Variants of a minibinder against a bacterial MPN domain-containing protein

The target was a bacterial MPN domain-containing protein, modelled with this sequence: MPVTQQTLALPRPLVNKILAHAQQNADIEVCGLIGNNALEGKEYYSINNISDDPACHFLMDAPEQIKAMKKMREKQQTLYAIVHSHPTADAKPSQLDIKESAYKDAYYIIISLNTKGVLEMRAYIQQEDSMKEIELLLEDS

The starting design was a 66-residue minibinder: QHKLPQIVVIQIVLEFVEMMKENRGNKKLVRRIYRMAVKFIKEYAPESFKEAALKYIKEEAEETLQ

Every structure and outcome here was predicted by computer, and none was measured at the bench.

The first design changed binder Glu15 to Asn and Tyr56 to Phe. Glu15, on helix 1, had formed a salt bridge with target Arg73, while Tyr56, on helix 3, lay against target Ile66. This binder was predicted to outbind the start and became the working design. Asn15 and binder Gln11 now hydrogen-bonded to Arg73, and Phe56 reached target Lys70 as well as Ile66. A ring without a hydroxyl may suit that greasy patch, though either mutation could have supplied the gain.

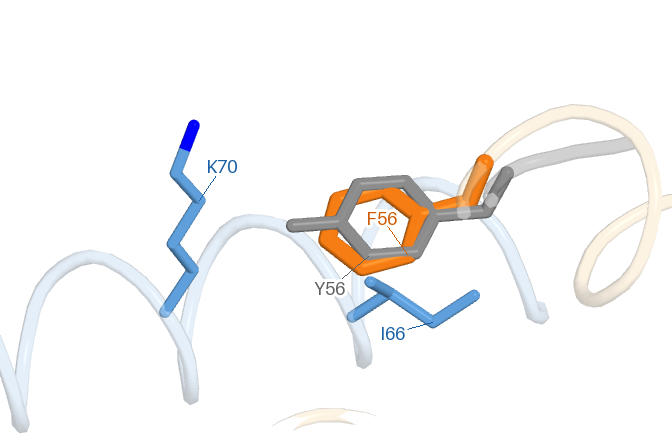
Tyr56 to Phe beside target Ile66 and Lys70, with the old side chain gray, the new one orange and target residues blue. Each close-up shows one of several predicted models, with close polar atoms joined by dashes; only those that persist from model to model count as bonds in the text.

Next came Gln6 to Trp with Asn15 to Gln. On helix 1, Gln6 had hydrogen-bonded to the target's Gln65 and Met60 backbone, and Asn15 to its Arg73. The prediction was much weaker binding, so neither was kept. Trp6 simply leaned on Gln65, Gln15 hardly reached Arg73, and binder Gln11 lost its bonds to that arginine. The larger side chains probably disturbed the polar pairing.

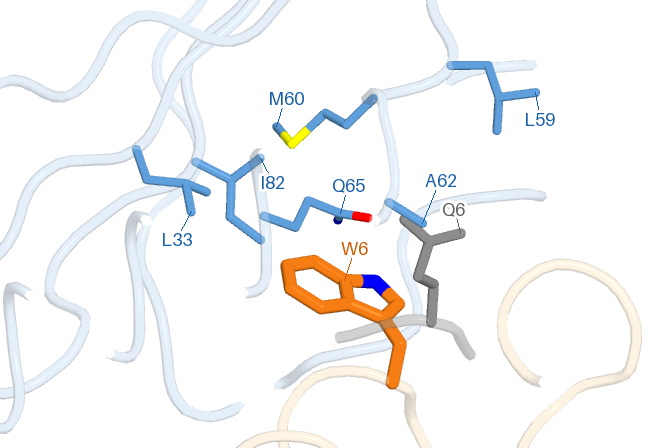
Gln6 to Trp, with target residues including Met60, Ala62 and Gln65.

The following design changed Ile10 to Leu on helix 1 and Phe49 to Ile on helix 3. Ile10 had nestled among target Gln65, Ile66 and Met69, and Phe49 had covered target Ala62 and Ile66. The modelled complex suggested tighter binding, and both mutations were carried forward. Leu10 kept the same neighbours, Ile49 touched only Ala62, and binder Ala52 joined it there. Removing the ring may have let helix 3 settle closer.

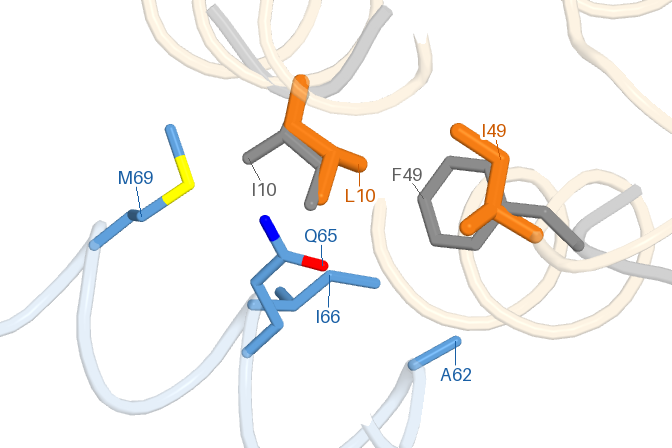
Ile10 to Leu and Phe49 to Ile, with target Ala62, Gln65, Ile66 and Met69.

Then Glu18 to Asp was paired with Ile49 to Leu. Glu18, on helix 1, had only grazed target Arg73, and Ile49 had rested on target Ala62. This binder was predicted to match the working design, which stayed in place. Asp18 made a salt bridge with Arg73, while Leu49 just brushed target Ala62 and Ile66. A polar gain may have offset looser packing.

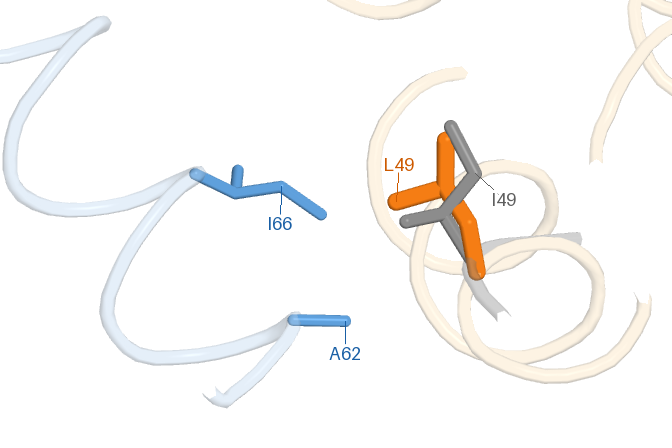
Ile49 to Leu beside target Ala62 and Ile66.

On helix 3, Phe56 to His came with Glu60 to Ile. Phe56 had lain across target Ile66 and Lys70, and Glu60 had formed a salt bridge with that lysine. Predicted binding fell sharply, and the pair was dropped. His56 retained only Ile66, and Ile60 found no lasting partner. The likely cost was that both positions let go of Lys70 together.

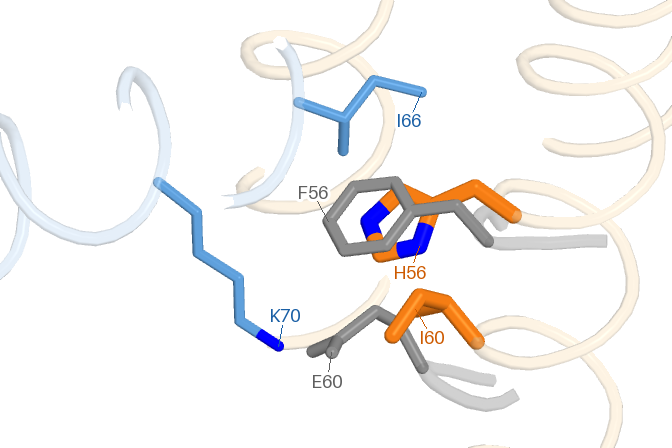
Phe56 to His and Glu60 to Ile, with target Ile66 and Lys70.

Another design combined Leu10 to Ile, restoring the starting residue, with Ile49 to Leu. Leu10 had touched target Gln65, Ile66 and Met69, and Ile49 target Ala62. The model suggested tighter binding, and this became the working design. Ile10 held the same patch, and Leu49 met Ile66. Binder Gln6 regained its bond to the target's Met60 backbone, while binder Gln11 and Glu18 settled against target Tyr103 and Arg73, respectively. This sequence differed from the first working design only in having Leu for Phe at 49, so leucine appeared the better fit there.

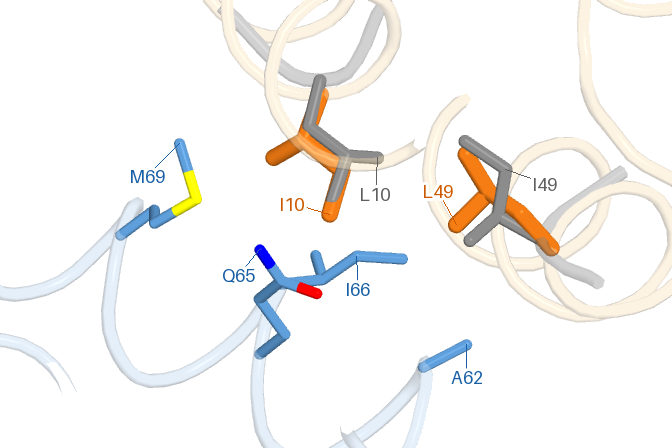
Leu10 to Ile and Ile49 to Leu, with target Ala62, Gln65, Ile66 and Met69.

On helix 1, Ile7 to Arg was tried with Ile10 to Thr. Ile7 had sat among target Met69, Leu79, Ile82 and Tyr103, and Ile10 against target Gln65, Ile66 and Met69. This binder was predicted to fall far short of the working design and was set aside. Arg7 gained a salt bridge to target Asp105 and a hydrogen bond to target Tyr108, and Thr10 bonded to Gln65. But Arg7 left Leu79 and Tyr103, and binder Gln11 also lost Tyr103. New polar bonds apparently could not repay the lost hydrophobic burial.

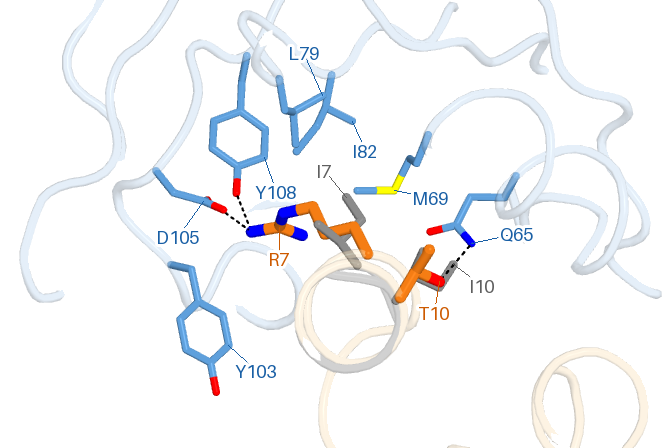
Ile7 to Arg and Ile10 to Thr, with target Gln65, Met69, Leu79, Ile82, Tyr103, Asp105 and Tyr108.

Next were Ser48 to Met and Glu60 to Trp, on helix 3. Ser48 had skimmed target Leu59 and Ala62, and Glu60 had paired with target Lys70. The predicted call was greatly reduced binding, and neither was retained. Met48 lay against Leu59 and Trp60 against Lys70. Losing the negative charge may have hurt, but the contacts did not explain so large a drop.

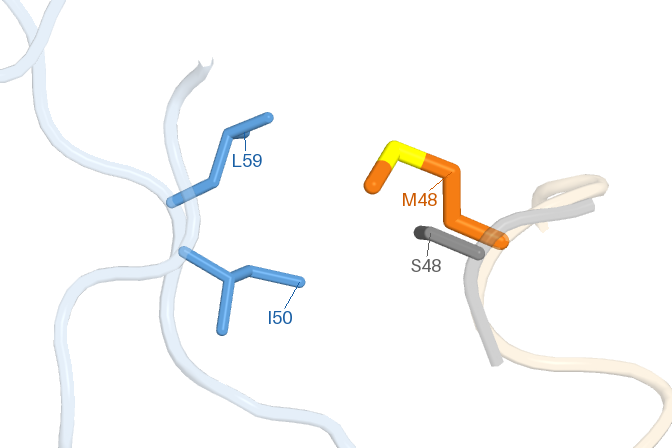
Ser48 to Met beside target Ile50 and Leu59.

Leu14 to Tyr followed, together with Leu49 to Met. Leu14, on helix 1, had fitted between target Met69, Lys70 and Arg73, and Leu49 against target Ile66. The modelled complex suggested much looser binding, so both leucines stayed. Tyr14 kept the old neighbours and added hydrogen bonds to the target backbone at Ile66 and Lys70, while Met49 scarcely reached target Ala62. Binder Gln11, Asn15 and Glu18 each lost an interaction with Arg73, which suggested that the ring crowded this network.

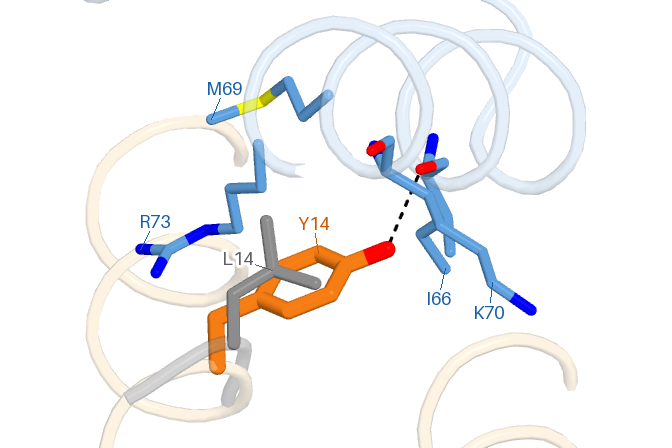
Leu14 to Tyr among target Ile66, Met69, Lys70 and Arg73.

The next design carried Gln6 to Ser and Glu60 to Asp. Gln6 had bonded to the target's Gln65 and Met60 backbone, and Glu60 to its Lys70. Predicted binding was about level with the working design, which was kept. Ser6 made only glancing contact with Gln65, and Asp60 had no steady partner. Those hydrogen bonds and the salt bridge therefore seemed dispensable, at least when the replacements were small and the charge was preserved.

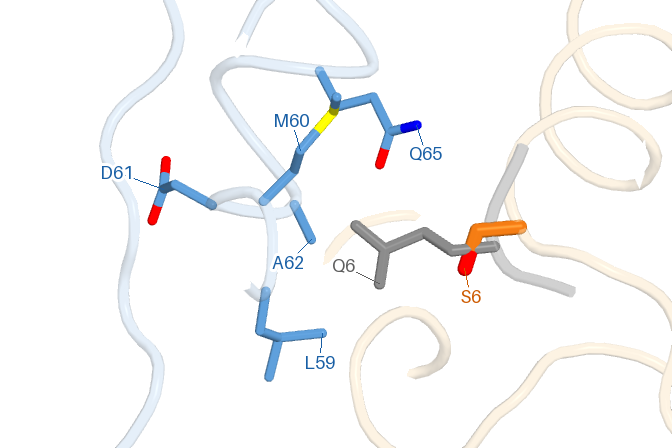
Gln6 to Ser, with target Leu59, Met60, Asp61, Ala62 and Gln65.

Then came Phe56 to Trp and Glu60 to Gln. Phe56 had covered target Ile66 and Lys70, with Glu60 balancing the lysine's charge. The prediction was reduced binding, and the working design stood. Trp56 touched the same residues, while Gln60 held nothing consistently. The larger ring may have fitted less well, or an acid near Lys70 may help even without a direct bridge.

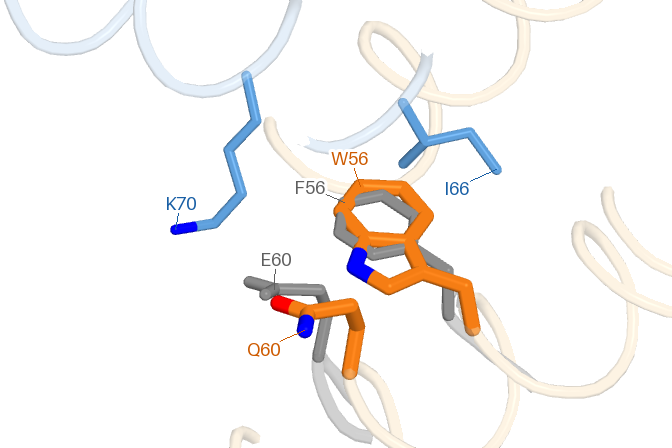
Phe56 to Trp and Glu60 to Gln, with target Ile66 and Lys70.

Back on helix 1, Gln6 to Phe accompanied Ile10 to Met. Gln6 had hydrogen-bonded to target Met60 and Gln65, and Ile10 had contacted target Gln65, Ile66 and Met69. The model pointed to far looser binding, and both were discarded. Phe6 rested on target Ala62 and Gln65, Met10 lost Gln65, and binder Gln11 and Glu18 lost their packing against target Tyr103 and Arg73. The new shapes may have unseated the helix.

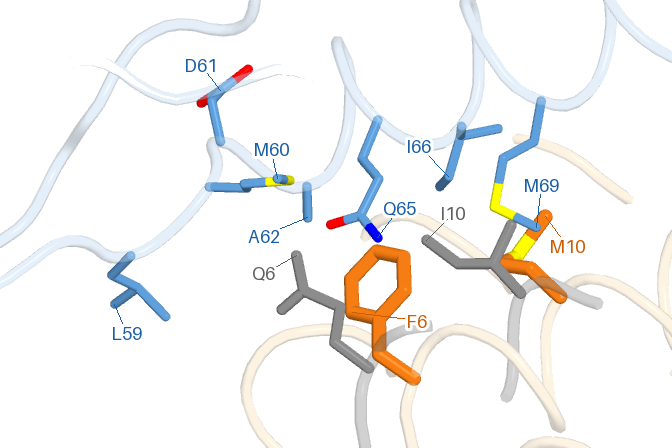
Gln6 to Phe and Ile10 to Met, with target residues including Met60, Ala62, Gln65, Ile66 and Met69.

Ala53 to Gln was combined with Phe56 to Ile, both on helix 3. Ala53 had lightly touched target Ile66, and Phe56 had spanned target Ile66 and Lys70. This binder was predicted to underperform the working design by a wide margin and went no further. Both new side chains met Ile66, but Ile56 missed Lys70. As with histidine earlier, losing that reach was a plausible cost, though neither replacement was tested alone.

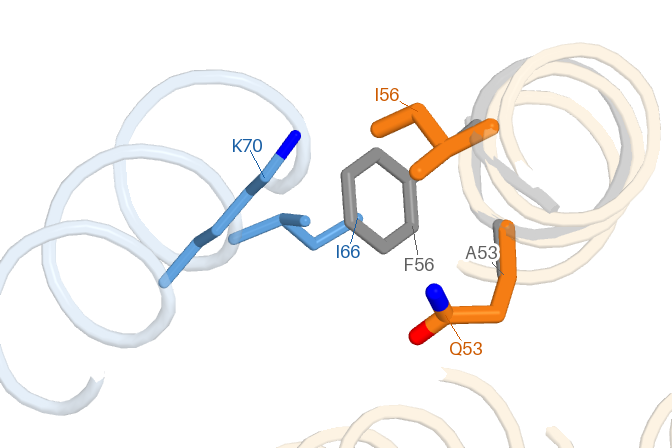
Phe56 to Ile and Ala53 to Gln, with target Ile66 and Lys70.

Another design changed Phe16 to Leu on helix 1 and Glu43 to Lys on helix 2. Neither old residue had been in regular contact with the target. The predicted call was essentially unchanged binding, and the working design remained. The replacements also stayed clear of the target, which probably explained their small effect.

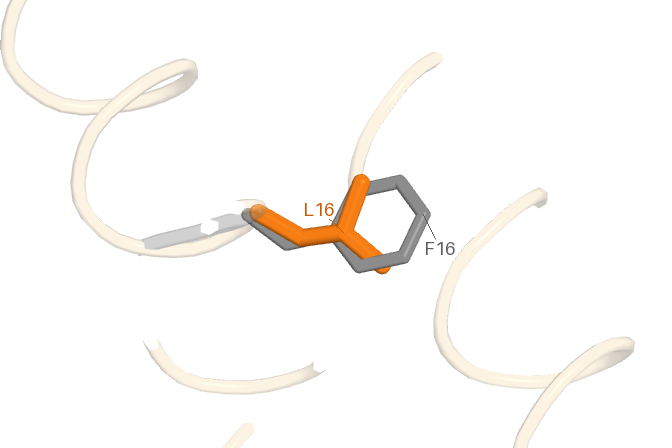
Phe16 to Leu, with no target residue close enough to be drawn.

Ile10 to Tyr was then paired with Leu14 to Asn. Ile10 had lain on target Gln65, Ile66 and Met69, and Leu14 on target Met69, Lys70 and Arg73. Modelling suggested much weaker binding, and neither mutation was adopted. The binder could not be placed reliably, so there were no new contacts to read. A bulky ring and a short polar side chain may together have spoiled the helix's hydrophobic face.

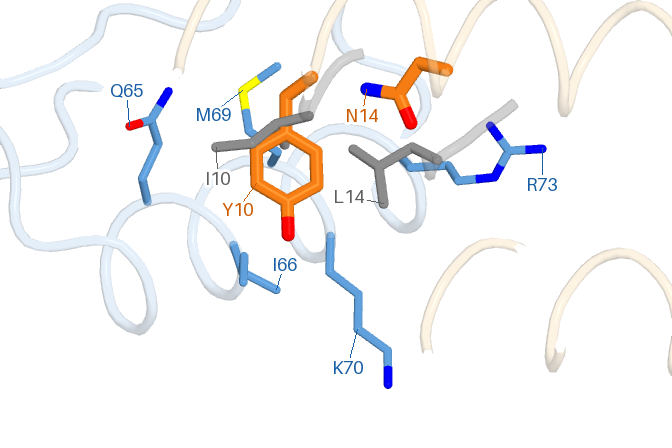
Ile10 to Tyr and Leu14 to Asn, with target Gln65, Ile66, Met69, Lys70 and Arg73.

Gln6 to Trp appeared again, now with Leu49 to Tyr. Gln6 had bonded to target Met60 and Gln65, and Leu49 had leaned on target Ile66. This binder was predicted to underperform the working design and was not kept. Trp6 touched target Ala62 and Ile66 and hydrogen-bonded to Gln65. Tyr49 met Ala62, binder Ala52 lost it, and binder Lys21 approached the like charge of target Lys70. The added rings may have tilted the binder.

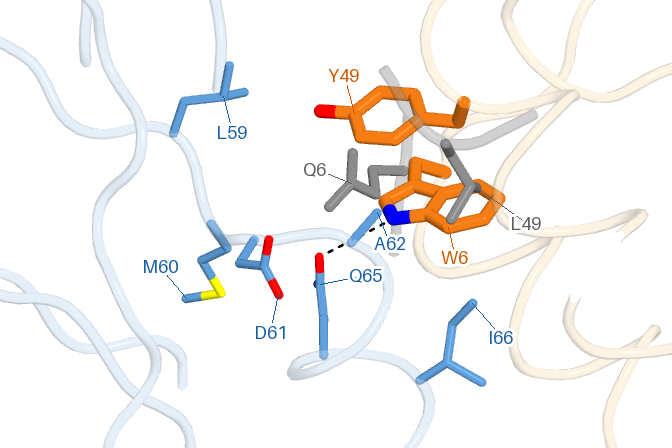
Gln6 to Trp and Leu49 to Tyr, with target residues including Met60, Ala62, Gln65 and Ile66.

The best design overall was the sixth, which differed from the start by Glu15 to Asn, Phe49 to Leu and Tyr56 to Phe. It had a confidently modelled interface and was predicted to bind far better than the start.

Its sequence was: QHKLPQIVVIQIVLNFVEMMKENRGNKKLVRRIYRMAVKFIKEYAPESLKEAALKFIKEEAEETLQ

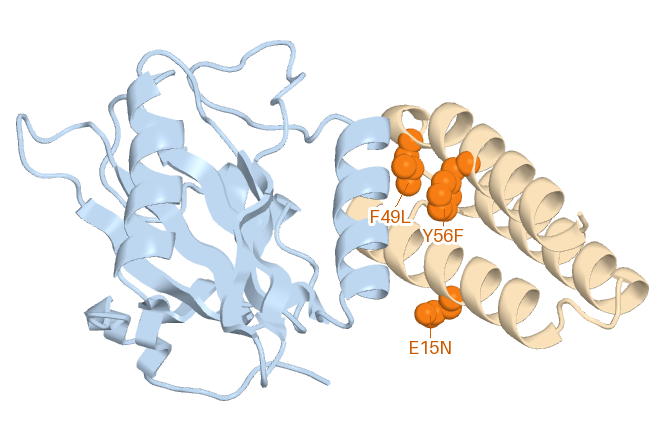
The whole final complex, with the target pale blue, the binder pale orange and the side chains that differ from the start as orange spheres.

So what did this target want from a binder? Mutations came in pairs, so most lessons about single positions are inferences. The predictions favored an aliphatic face on binder helix 1, with Ile7 among target Met69, Leu79, Ile82 and Tyr103, and Ile10 and Leu14 along the target helix from Gln65 to Arg73. Leucine also served at position 10. Alongside, they favored polar binder residues, Gln11, Asn15 and Glu18, around target Arg73, with Gln11 also holding Tyr103.

On binder helix 3, they favored Leu49 against target Ile66, Phe56 across target Ile66 and Lys70, and an acidic residue at 60. Binder position 6 accepted glutamine or serine, whereas every design with a ring there fared worse. The predictions also argued against polar or bulky replacements along the aliphatic face, replacing Phe56 with His, Ile or Trp, and removing the charge at 60, even when such mutations brought new contacts.